Biochemist: What are the starting molecules, and how does the design sit?

The target, endodeoxyribonuclease RusA: MFPVKTEFFLPMKKVPTVTHQEKQVKVVNGKPVFYEPDKLKAARAKLQAHLAKYVPDKPYTGPVRLMVKWCFPVTGKHKNGEYKTSKPDTDNLQKLLKDVMTDLRFWKDDALVASEIVEKFWAEVPGIFIAIEELS

The starting design, an 87-residue minibinder: QDDDISPAELKEFLSKLKAFKKSKSKKSKKKAAQRVLTLPFSFGFKQSLKSLMKKAKKMGVSSKKIKQMKKDFDEVLKLLFELDEDQ

Predicted complex (target, then binder):
Amino acid sequence: MFPVKTEFFLPMKKVPTVTHQEKQVKVVNGKPVFYEPDKLKAARAKLQAHLAKYVPDKPYTGPVRLMVKWCFPVTGKHKNGEYKTSKPDTDNLQKLLKDVMTDLRFWKDDALVASEIVEKFWAEVPGIFIAIEELS
Amino acid sequence: QDDDISPAELKEFLSKLKAFKKSKSKKSKKKAAQRVLTLPFSFGFKQSLKSLMKKAKKMGVSSKKIKQMKKDFDEVLKLLFELDEDQ
Repeated sequence: MFPVKTEFFLPMKKVPTVTHQEKQVKVVNGKPVFYEPDKLKAARAKLQAHLAKYVPDKPYTGPVRLMVKWCFPVTGKHKNGEYKTSKPDTDNLQKLLKDVMTDLRFWKDDALVASEIVEKFWAEVPGIFIAIEELS
Repeated sequence: QDDDISPAELKEFLSKLKAFKKSKSKKSKKKAAQRVLTLPFSFGFKQSLKSLMKKAKKMGVSSKKIKQMKKDFDEVLKLLFELDEDQ
């Protein structure tokens, strides 16, 4: 039995919706050049700013369970707690989040995320809930 | 769609709200606010102020105390969302 070791909520009026799949390719002098759209850069910076104060004193070195609840601000006919079934896709959201957490040194490599639970909701209190449980 | 909260979970939530109100320094008040906002997700629900108020009412919490709970929770949200400005 493992109680959740660390939990926090990142309050955000606007939850990031752009993903790394929006990276663009253009041709410069006959060669492909990859670039990152400004929106994706802004999303990374926003996540980094919110996550920085929760970086552990020591990076996780063993396997972890990562639980994430993406809480998008309610719009139109949607109600608090209703599952969100529109884009962005959870796999793209998780890649963005884990890339930022890796850059911040929550862990050396996100391969250590051996268990991952993700949900996305419409919510009156928008943001991202994150729980990290060390596994043995 | 509404989450159920147990009496024990509601008591813990109310305890965190009380700690928030008692906190005096800006740093400690912000930290207490984070605990208040995080706790319902730890209980496995998606947060709804209406749901919390309905449950508190059903458990016999007075209307005066429910009104105070709403005020305190609005202060938590105001404090924490001041740090997240739209870009």

Structural biologist: All structures and binding effects here are computed predictions rather than measurements. The binder's second helix lays Leu37, Thr38 and Phe41 across a largely hydrophobic target surface formed by Phe9, Cys71, Val125 and Phe129. The following loop reaches target Asn80 and Gly81. From the fourth helix, binder Leu77 meets target Val125, and binder Phe81 covers target Pro11, Met12, Lys13, Val125 and Pro126.

Biochemist: What does the first round, L37F/S42D in the second helix, do?

Structural biologist: Predicted affinity falls sharply, and no reliable bound arrangement emerges. Binder Leu37 originally fits against target Phe9 and Val125, while binder Ser42 hydrogen-bonds to target Glu7. A ring may crowd the first site, and aspartate could repel the glutamate. The starting design remains the incumbent, our running best.

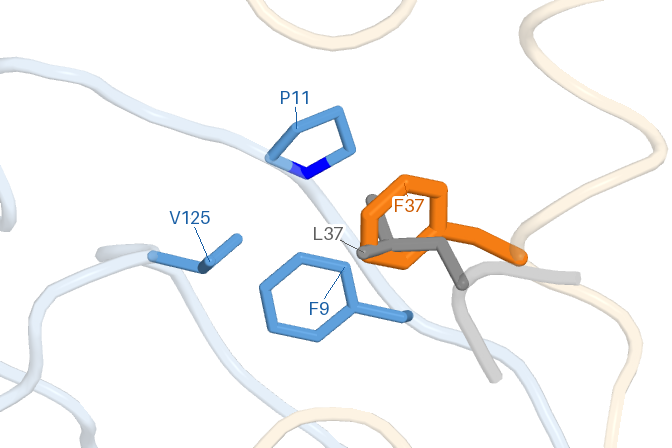
L37F near target Phe9, Pro11 and Val125, with the old side chain gray, the new one orange and target residues blue. Dashes in these pictures mark polar contacts in a single prediction; the discussion ignores those that don't recur across predictions.

Biochemist: How about K30W/K46I/S48L/F81V?

Structural biologist: This variant is predicted to bind far worse and cannot be placed confidently. Removing binder Lys30 should ease repulsion from target Lys53, but isoleucine cannot supply binder Lys46's side-chain hydrogen bond to target Gly81. Valine also offers much less surface than binder Phe81, a plausible cost.

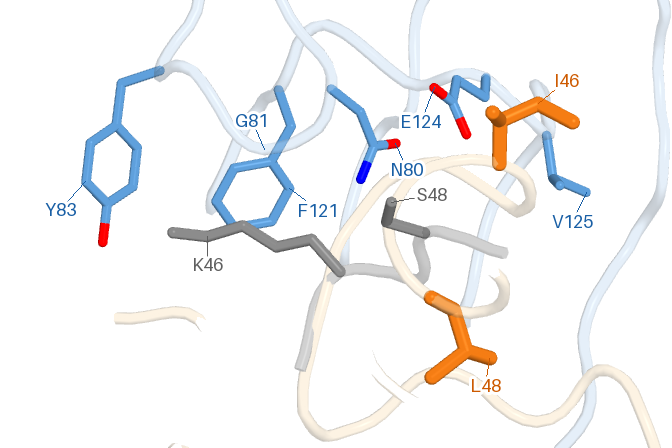
K46I/S48L near target Asn80, Gly81 and Phe121, with the variant laid onto the earlier design's pose.

Biochemist: And S42F/G44S/L49Q/L77K?

Structural biologist: Predicted affinity is lower. The binder repositions, bringing its new Phe42 against target Val125, which Lys77 no longer holds as leucine did. Binder Phe43 takes up target Phe9 and Phe129, while binder Leu37 leaves Phe9. The new contacts apparently fail to repay the old.

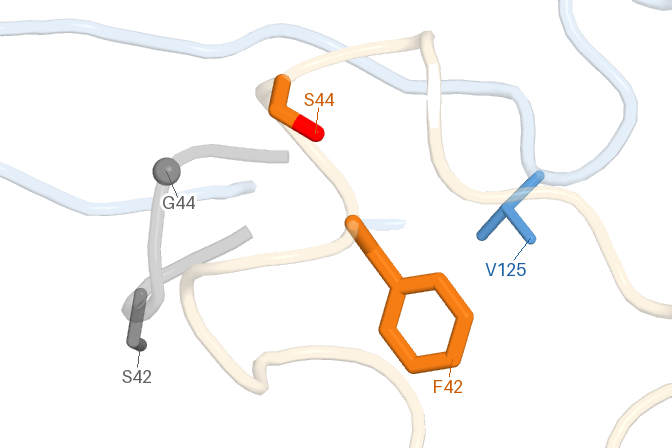
S42F/G44S with target Val125, the old binder laid onto the new pose.

Biochemist: What comes of K46Y/Q47R in the loop, together with L77Q?

Structural biologist: They are predicted to destabilize the complex. Binder Tyr46 lies against target Asn80, Phe121 and Ala123 but lacks lysine's bond to Gly81. Binder Arg47 loses the backbone bond to Asn80, and Gln77 only grazes target Val125. A polar amide probably suits that greasy neighbour less than leucine does.

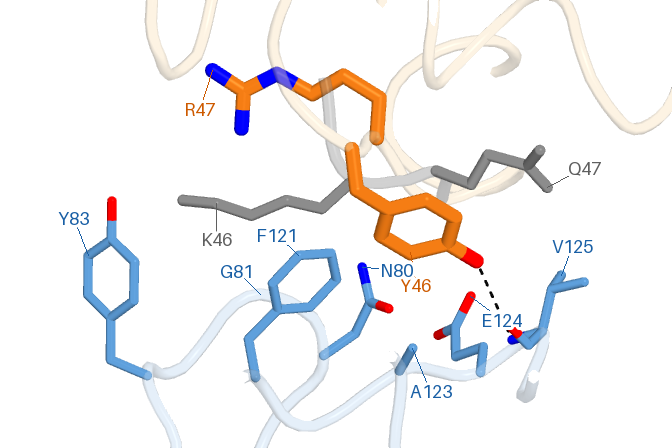
K46Y/Q47R near target Asn80, Gly81, Phe121 and Ala123.

Biochemist: Where does F41M/L49E lead?

Structural biologist: To lower predicted affinity. Binder Met41 retains target Phe9, Phe129 and the backbone bond to Lys69, but loses Cys71. A flexible chain may fill this site less well than a flat ring. Binder Glu49 stays peripheral, while the loop's hydrogen bonds rearrange.

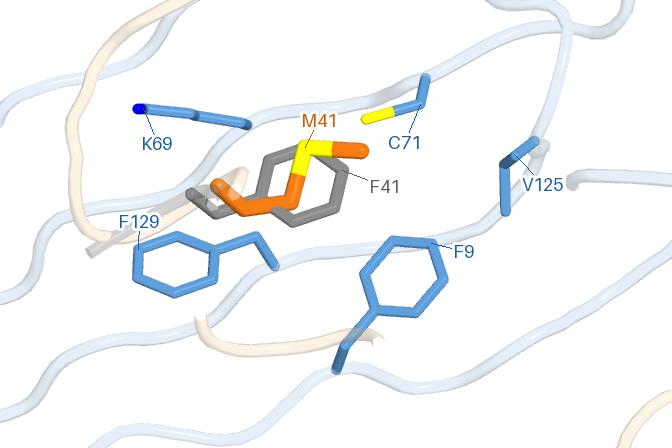
F41M among target Phe9, Lys69, Cys71 and Phe129.

Biochemist: What about the loop swaps K46N/Q47H/D84T?

Structural biologist: Predicted affinity is essentially unchanged, so the incumbent stays. Binder Asn46 still touches target Gly81 and Phe121, and His47 keeps the backbone bond to target Asn80. Binder Thr84 gives up aspartate's hydrogen bonds to target Lys13 and His50, possibly offset by a new bond from binder Ser48 to Asn80.

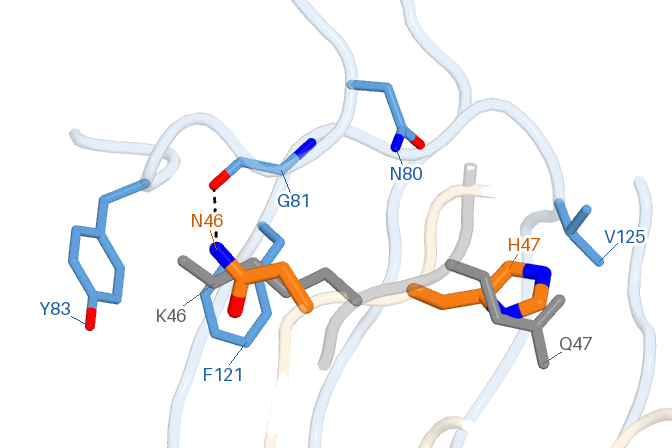
K46N/Q47H near target Asn80, Gly81 and Phe121.

Biochemist: How does Q1S/Q34Y fare?

Structural biologist: It is predicted to bind about as well as the incumbent, and is not kept. Binder position 1 lies outside the interface. In the second helix, Tyr34 trades glutamine's hydrogen bonds to target Phe9 and Tyr54 for contact with Pro11, suggesting that nonpolar contact can substitute here.

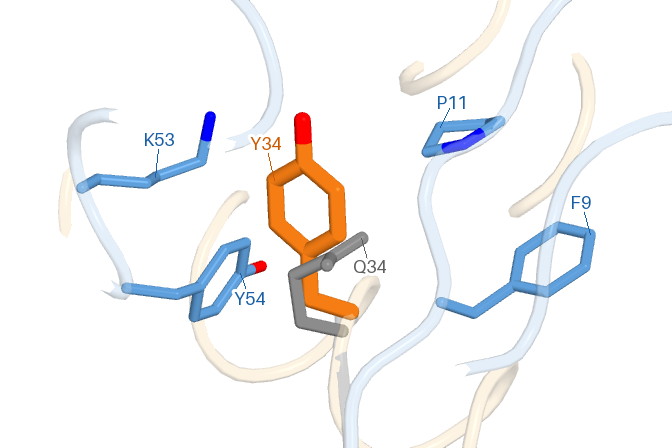
Q34Y near target Phe9, Pro11 and Tyr54.

Biochemist: Take Q1F/L37E/F45Y/F81L next.

Structural biologist: Predicted affinity falls steeply, leaving no trustworthy model of the complex. Binder Glu37 would put a charge between hydrophobic target Phe9 and Val125, where shedding its water is costly. Binder Leu81 also lacks the broad aromatic face. Either could contribute.

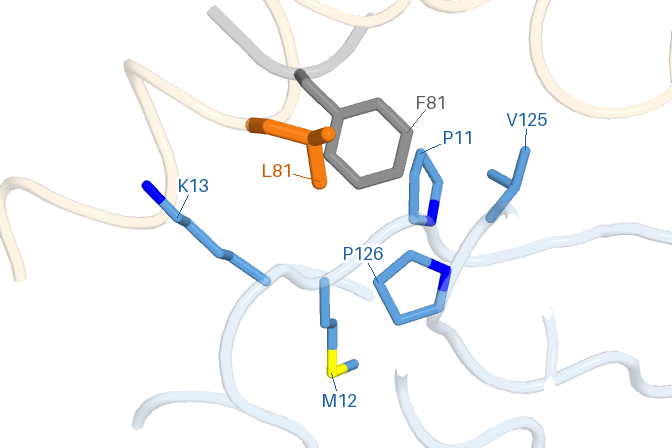
F81L near target Pro11, Met12, Lys13, Val125 and Pro126.

Biochemist: What happens with F41N/D84R?

Structural biologist: The design is predicted to bind much worse, with its placement uncertain. Asparagine replaces the binder ring that meets target Phe9, Cys71 and Phe129 with a small polar group. Arginine reverses the charge near target His50 and Lys13, and cannot accept hydrogen bonds as aspartate does.

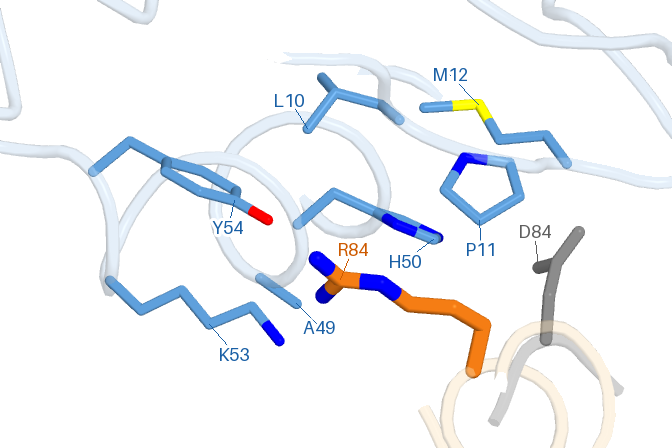
D84R near target Met12, His50 and Lys53.

Biochemist: And Q34F/F41I/Q47F/D84H?

Structural biologist: Predicted affinity is far lower, and the binder settles differently. Its Ile41 keeps only target Phe129, Phe34 loses glutamine's hydrogen bonds, and Thr38 comes away from target Glu7, Phe9 and Phe129. Binder His84 touches target Pro11 and His50, but that seems poor compensation for loosening the second helix.

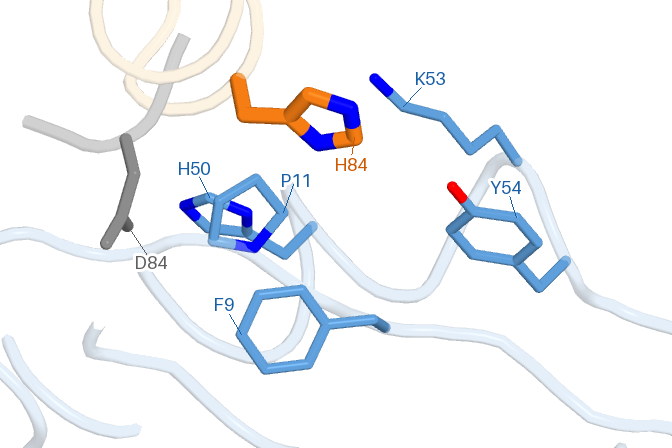
D84H near target Pro11 and His50, the old binder laid onto the new pose.

Biochemist: What do F45M in the loop and L80A in the fourth helix do?

Structural biologist: Predicted affinity rises, making this the new incumbent. Binder Phe45 only brushed target Lys69, whereas Met45 bonds to it through the backbone. Binder Ala80 rests against target Pro11, which the larger leucine hardly reached. Less bulk may allow closer seating, although some contacts go and neither swap is tested alone.

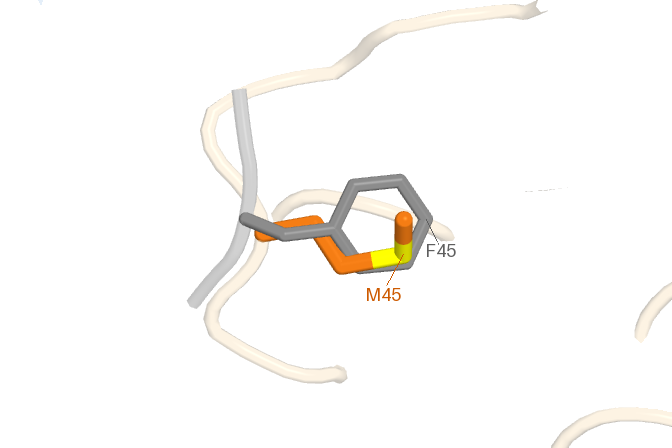
F45M, with no target residue close enough to be drawn.

Biochemist: From there, what about S28A/P40L/F41H, all in the second helix?

Structural biologist: The trio is predicted to stabilize the complex and is carried forward. Binder His41 keeps a ring against target Phe9, Cys71 and Phe129 and adds a hydrogen bond to the Val125 backbone, something phenylalanine's side chain cannot do. Binder Leu40 only skims the target and Ala28 stays clear, but both could favor the helix, so histidine cannot take sole credit.

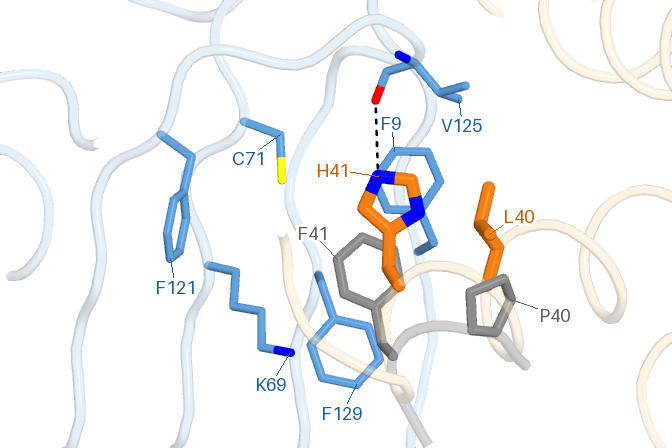
F41H/P40L near target Phe9, Cys71, Val125 and Phe129.

Biochemist: And K31D/Q34L on that helix?

Structural biologist: This pair is predicted to bind better and joins the incumbent. Binder Lys31 had no lasting partner, while Asp31 forms a salt bridge with target Lys53. Binder Leu34 exchanges a hydrogen bond to target Tyr54 for nonpolar contact with Pro11. Tyrosine made a similar trade without a gain, so the charge pairing may matter.

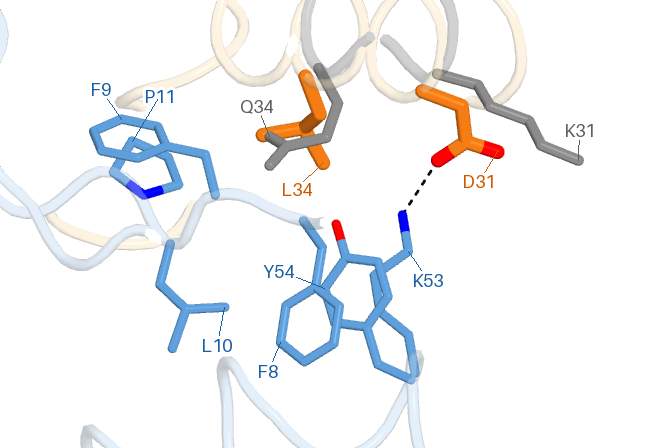
Q34L/K31D near target Pro11, Lys53 and Tyr54.

Biochemist: What is the effect of L37V/L77A?

Structural biologist: A large fall in predicted affinity. Both binder leucines touch target Val125 in the incumbent. Binder Val37 reaches only target Phe9, and Ala77 loses its hold entirely. Shortening both probably leaves Val125 poorly covered.

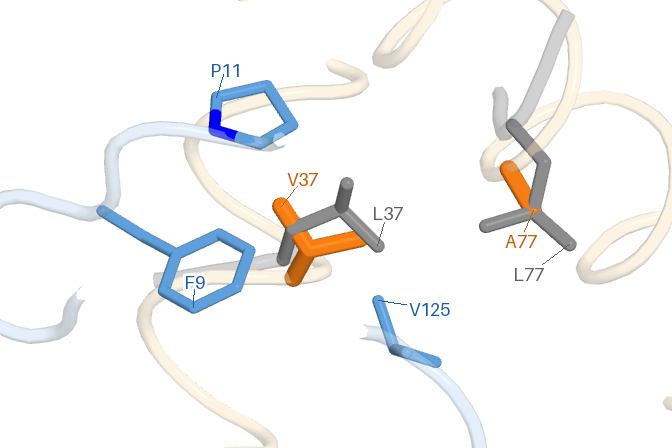
L37V/L77A near target Phe9, Pro11 and Val125.

Biochemist: How does A80V/F81V/L83H compare?

Structural biologist: It is predicted to bind worse. Binder Val80 still meets target Pro11, and position 83 was marginal already. The clearest loss is at binder Val81, which keeps target Lys13 but cannot span Pro11, Met12, Val125 and Pro126 as the ring does.

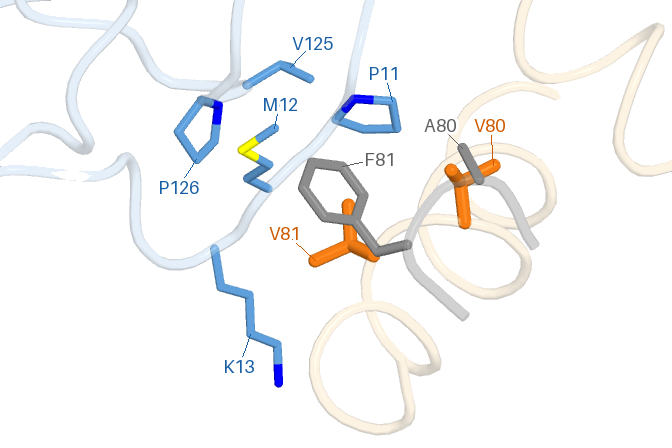
F81V/A80V near target Pro11, Met12, Lys13, Val125 and Pro126.

Biochemist: What about L37I/M45Q/K46Y/F73H?

Structural biologist: These are predicted to destabilize the complex severely. In the incumbent, binder Met45 has settled against target Lys69, Cys71 and Phe121, and the more polar glutamine abandons them. Binder Ile37 and His73 both let go of target Val125. Binder Tyr46 picks up that valine and target Asn80, apparently without making up the difference.

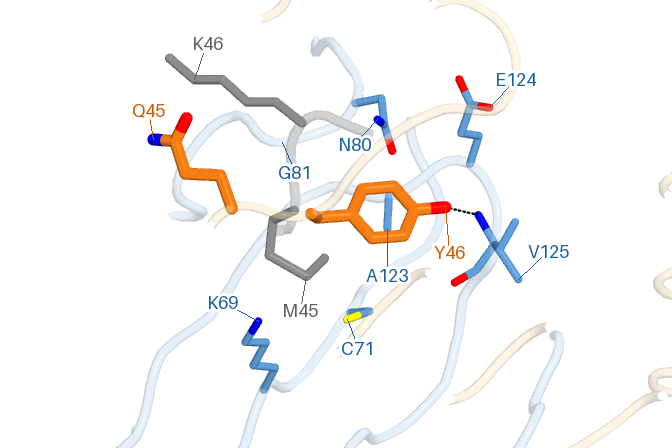
M45Q/K46Y near target Lys69, Cys71, Asn80 and Val125.

Biochemist: And L34R/H41F/M45A/F81K?

Structural biologist: Predicted affinity is much lower. Binder Arg34 bonds to target Tyr54 but brings positive charge beside Lys53, and binder Asp31's salt bridge disappears. On the binder, Phe41 lacks histidine's bond to target Val125, Ala45 retains only target Phe121, and Lys81 holds none of the ring's contacts. The blame cannot be divided among them.

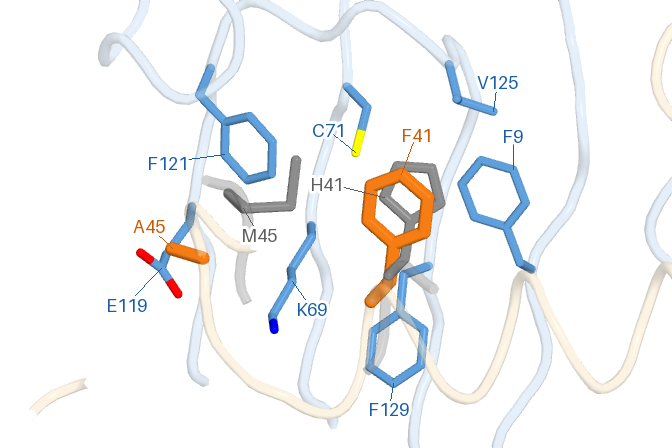
H41F/M45A near target Phe9, Cys71, Phe121 and Val125.

Biochemist: What does Q1N/K30V/Q47K/F81Y give?

Structural biologist: Predicted affinity is higher, and all four swaps are kept. Binder Tyr81 preserves phenylalanine's contacts and adds a hydrogen bond to the backbone of target Pro126, presumably through its hydroxyl. That is the likeliest contributor, since binder positions 1 and 30 stay off the target and Lys47 loses the backbone bond to target Asn80.

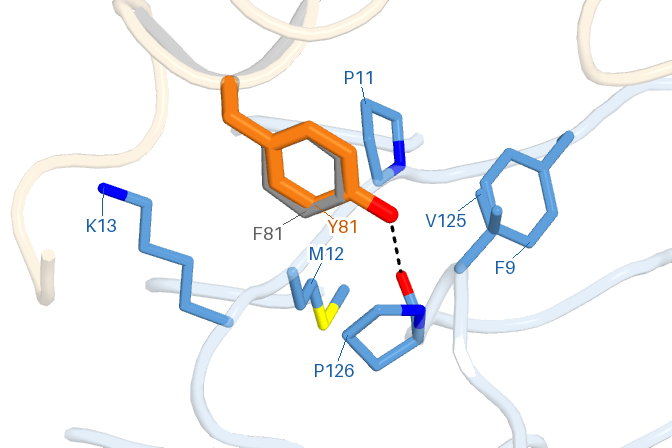
F81Y near target Pro11, Met12, Lys13, Val125 and Pro126.

Biochemist: Which design comes out best overall?

Structural biologist: This incumbent, which combines F45M/L80A, S28A/P40L/F41H, K31D/Q34L and Q1N/K30V/Q47K/F81Y. It is predicted to bind far better than the start, with a confidently modelled interface.

Its sequence: NDDDISPAELKEFLSKLKAFKKSKSKKAKVDAALRVLTLLHSFGMKKSLKSLMKKAKKMGVSSKKIKQMKKDFDEVLKLAYELDEDQ

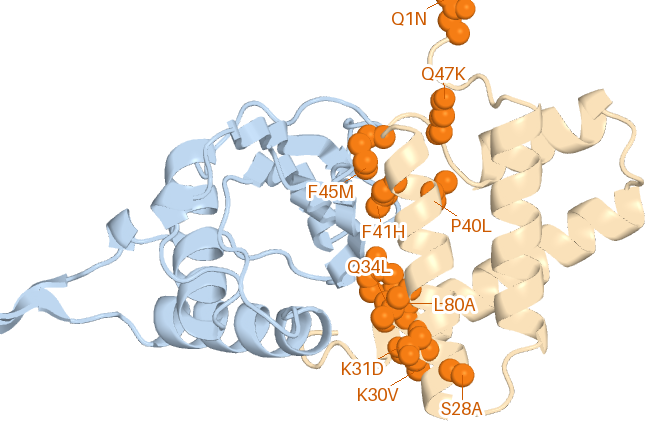
The whole final complex, with the target pale blue, the binder pale orange and side chains that differ from the start as orange spheres.

Biochemist: So what does this target want from a binder?

Structural biologist: The predictions favor hydrophobic cover with well-placed polar groups, though swaps always come in combination, so individual preferences are inferences. They favor rings that also hydrogen-bond to the target backbone: binder His41 beside target Phe9, Val125 and Phe129, and binder Tyr81 over target Pro11 to Lys13 and Pro126. Binder leucines at 37 and 77 cover target Val125, while Met45 lies along target Lys69, Cys71 and Phe121. Binder Thr38, never swapped, bonds to the target Phe9 backbone.

Around that core, they favor binder Leu34 and a small Ala80 against target Pro11, and binder Asp31 opposite target Lys53. Binder Asp84 and Asp86 pair with the target's own Lys46, although threonine at 84 is tolerated in one combination. They argue against losing the binder's ring at 41 or 81, replacing either core leucine, making position 45 small or polar, and putting positive charge beside target Lys53.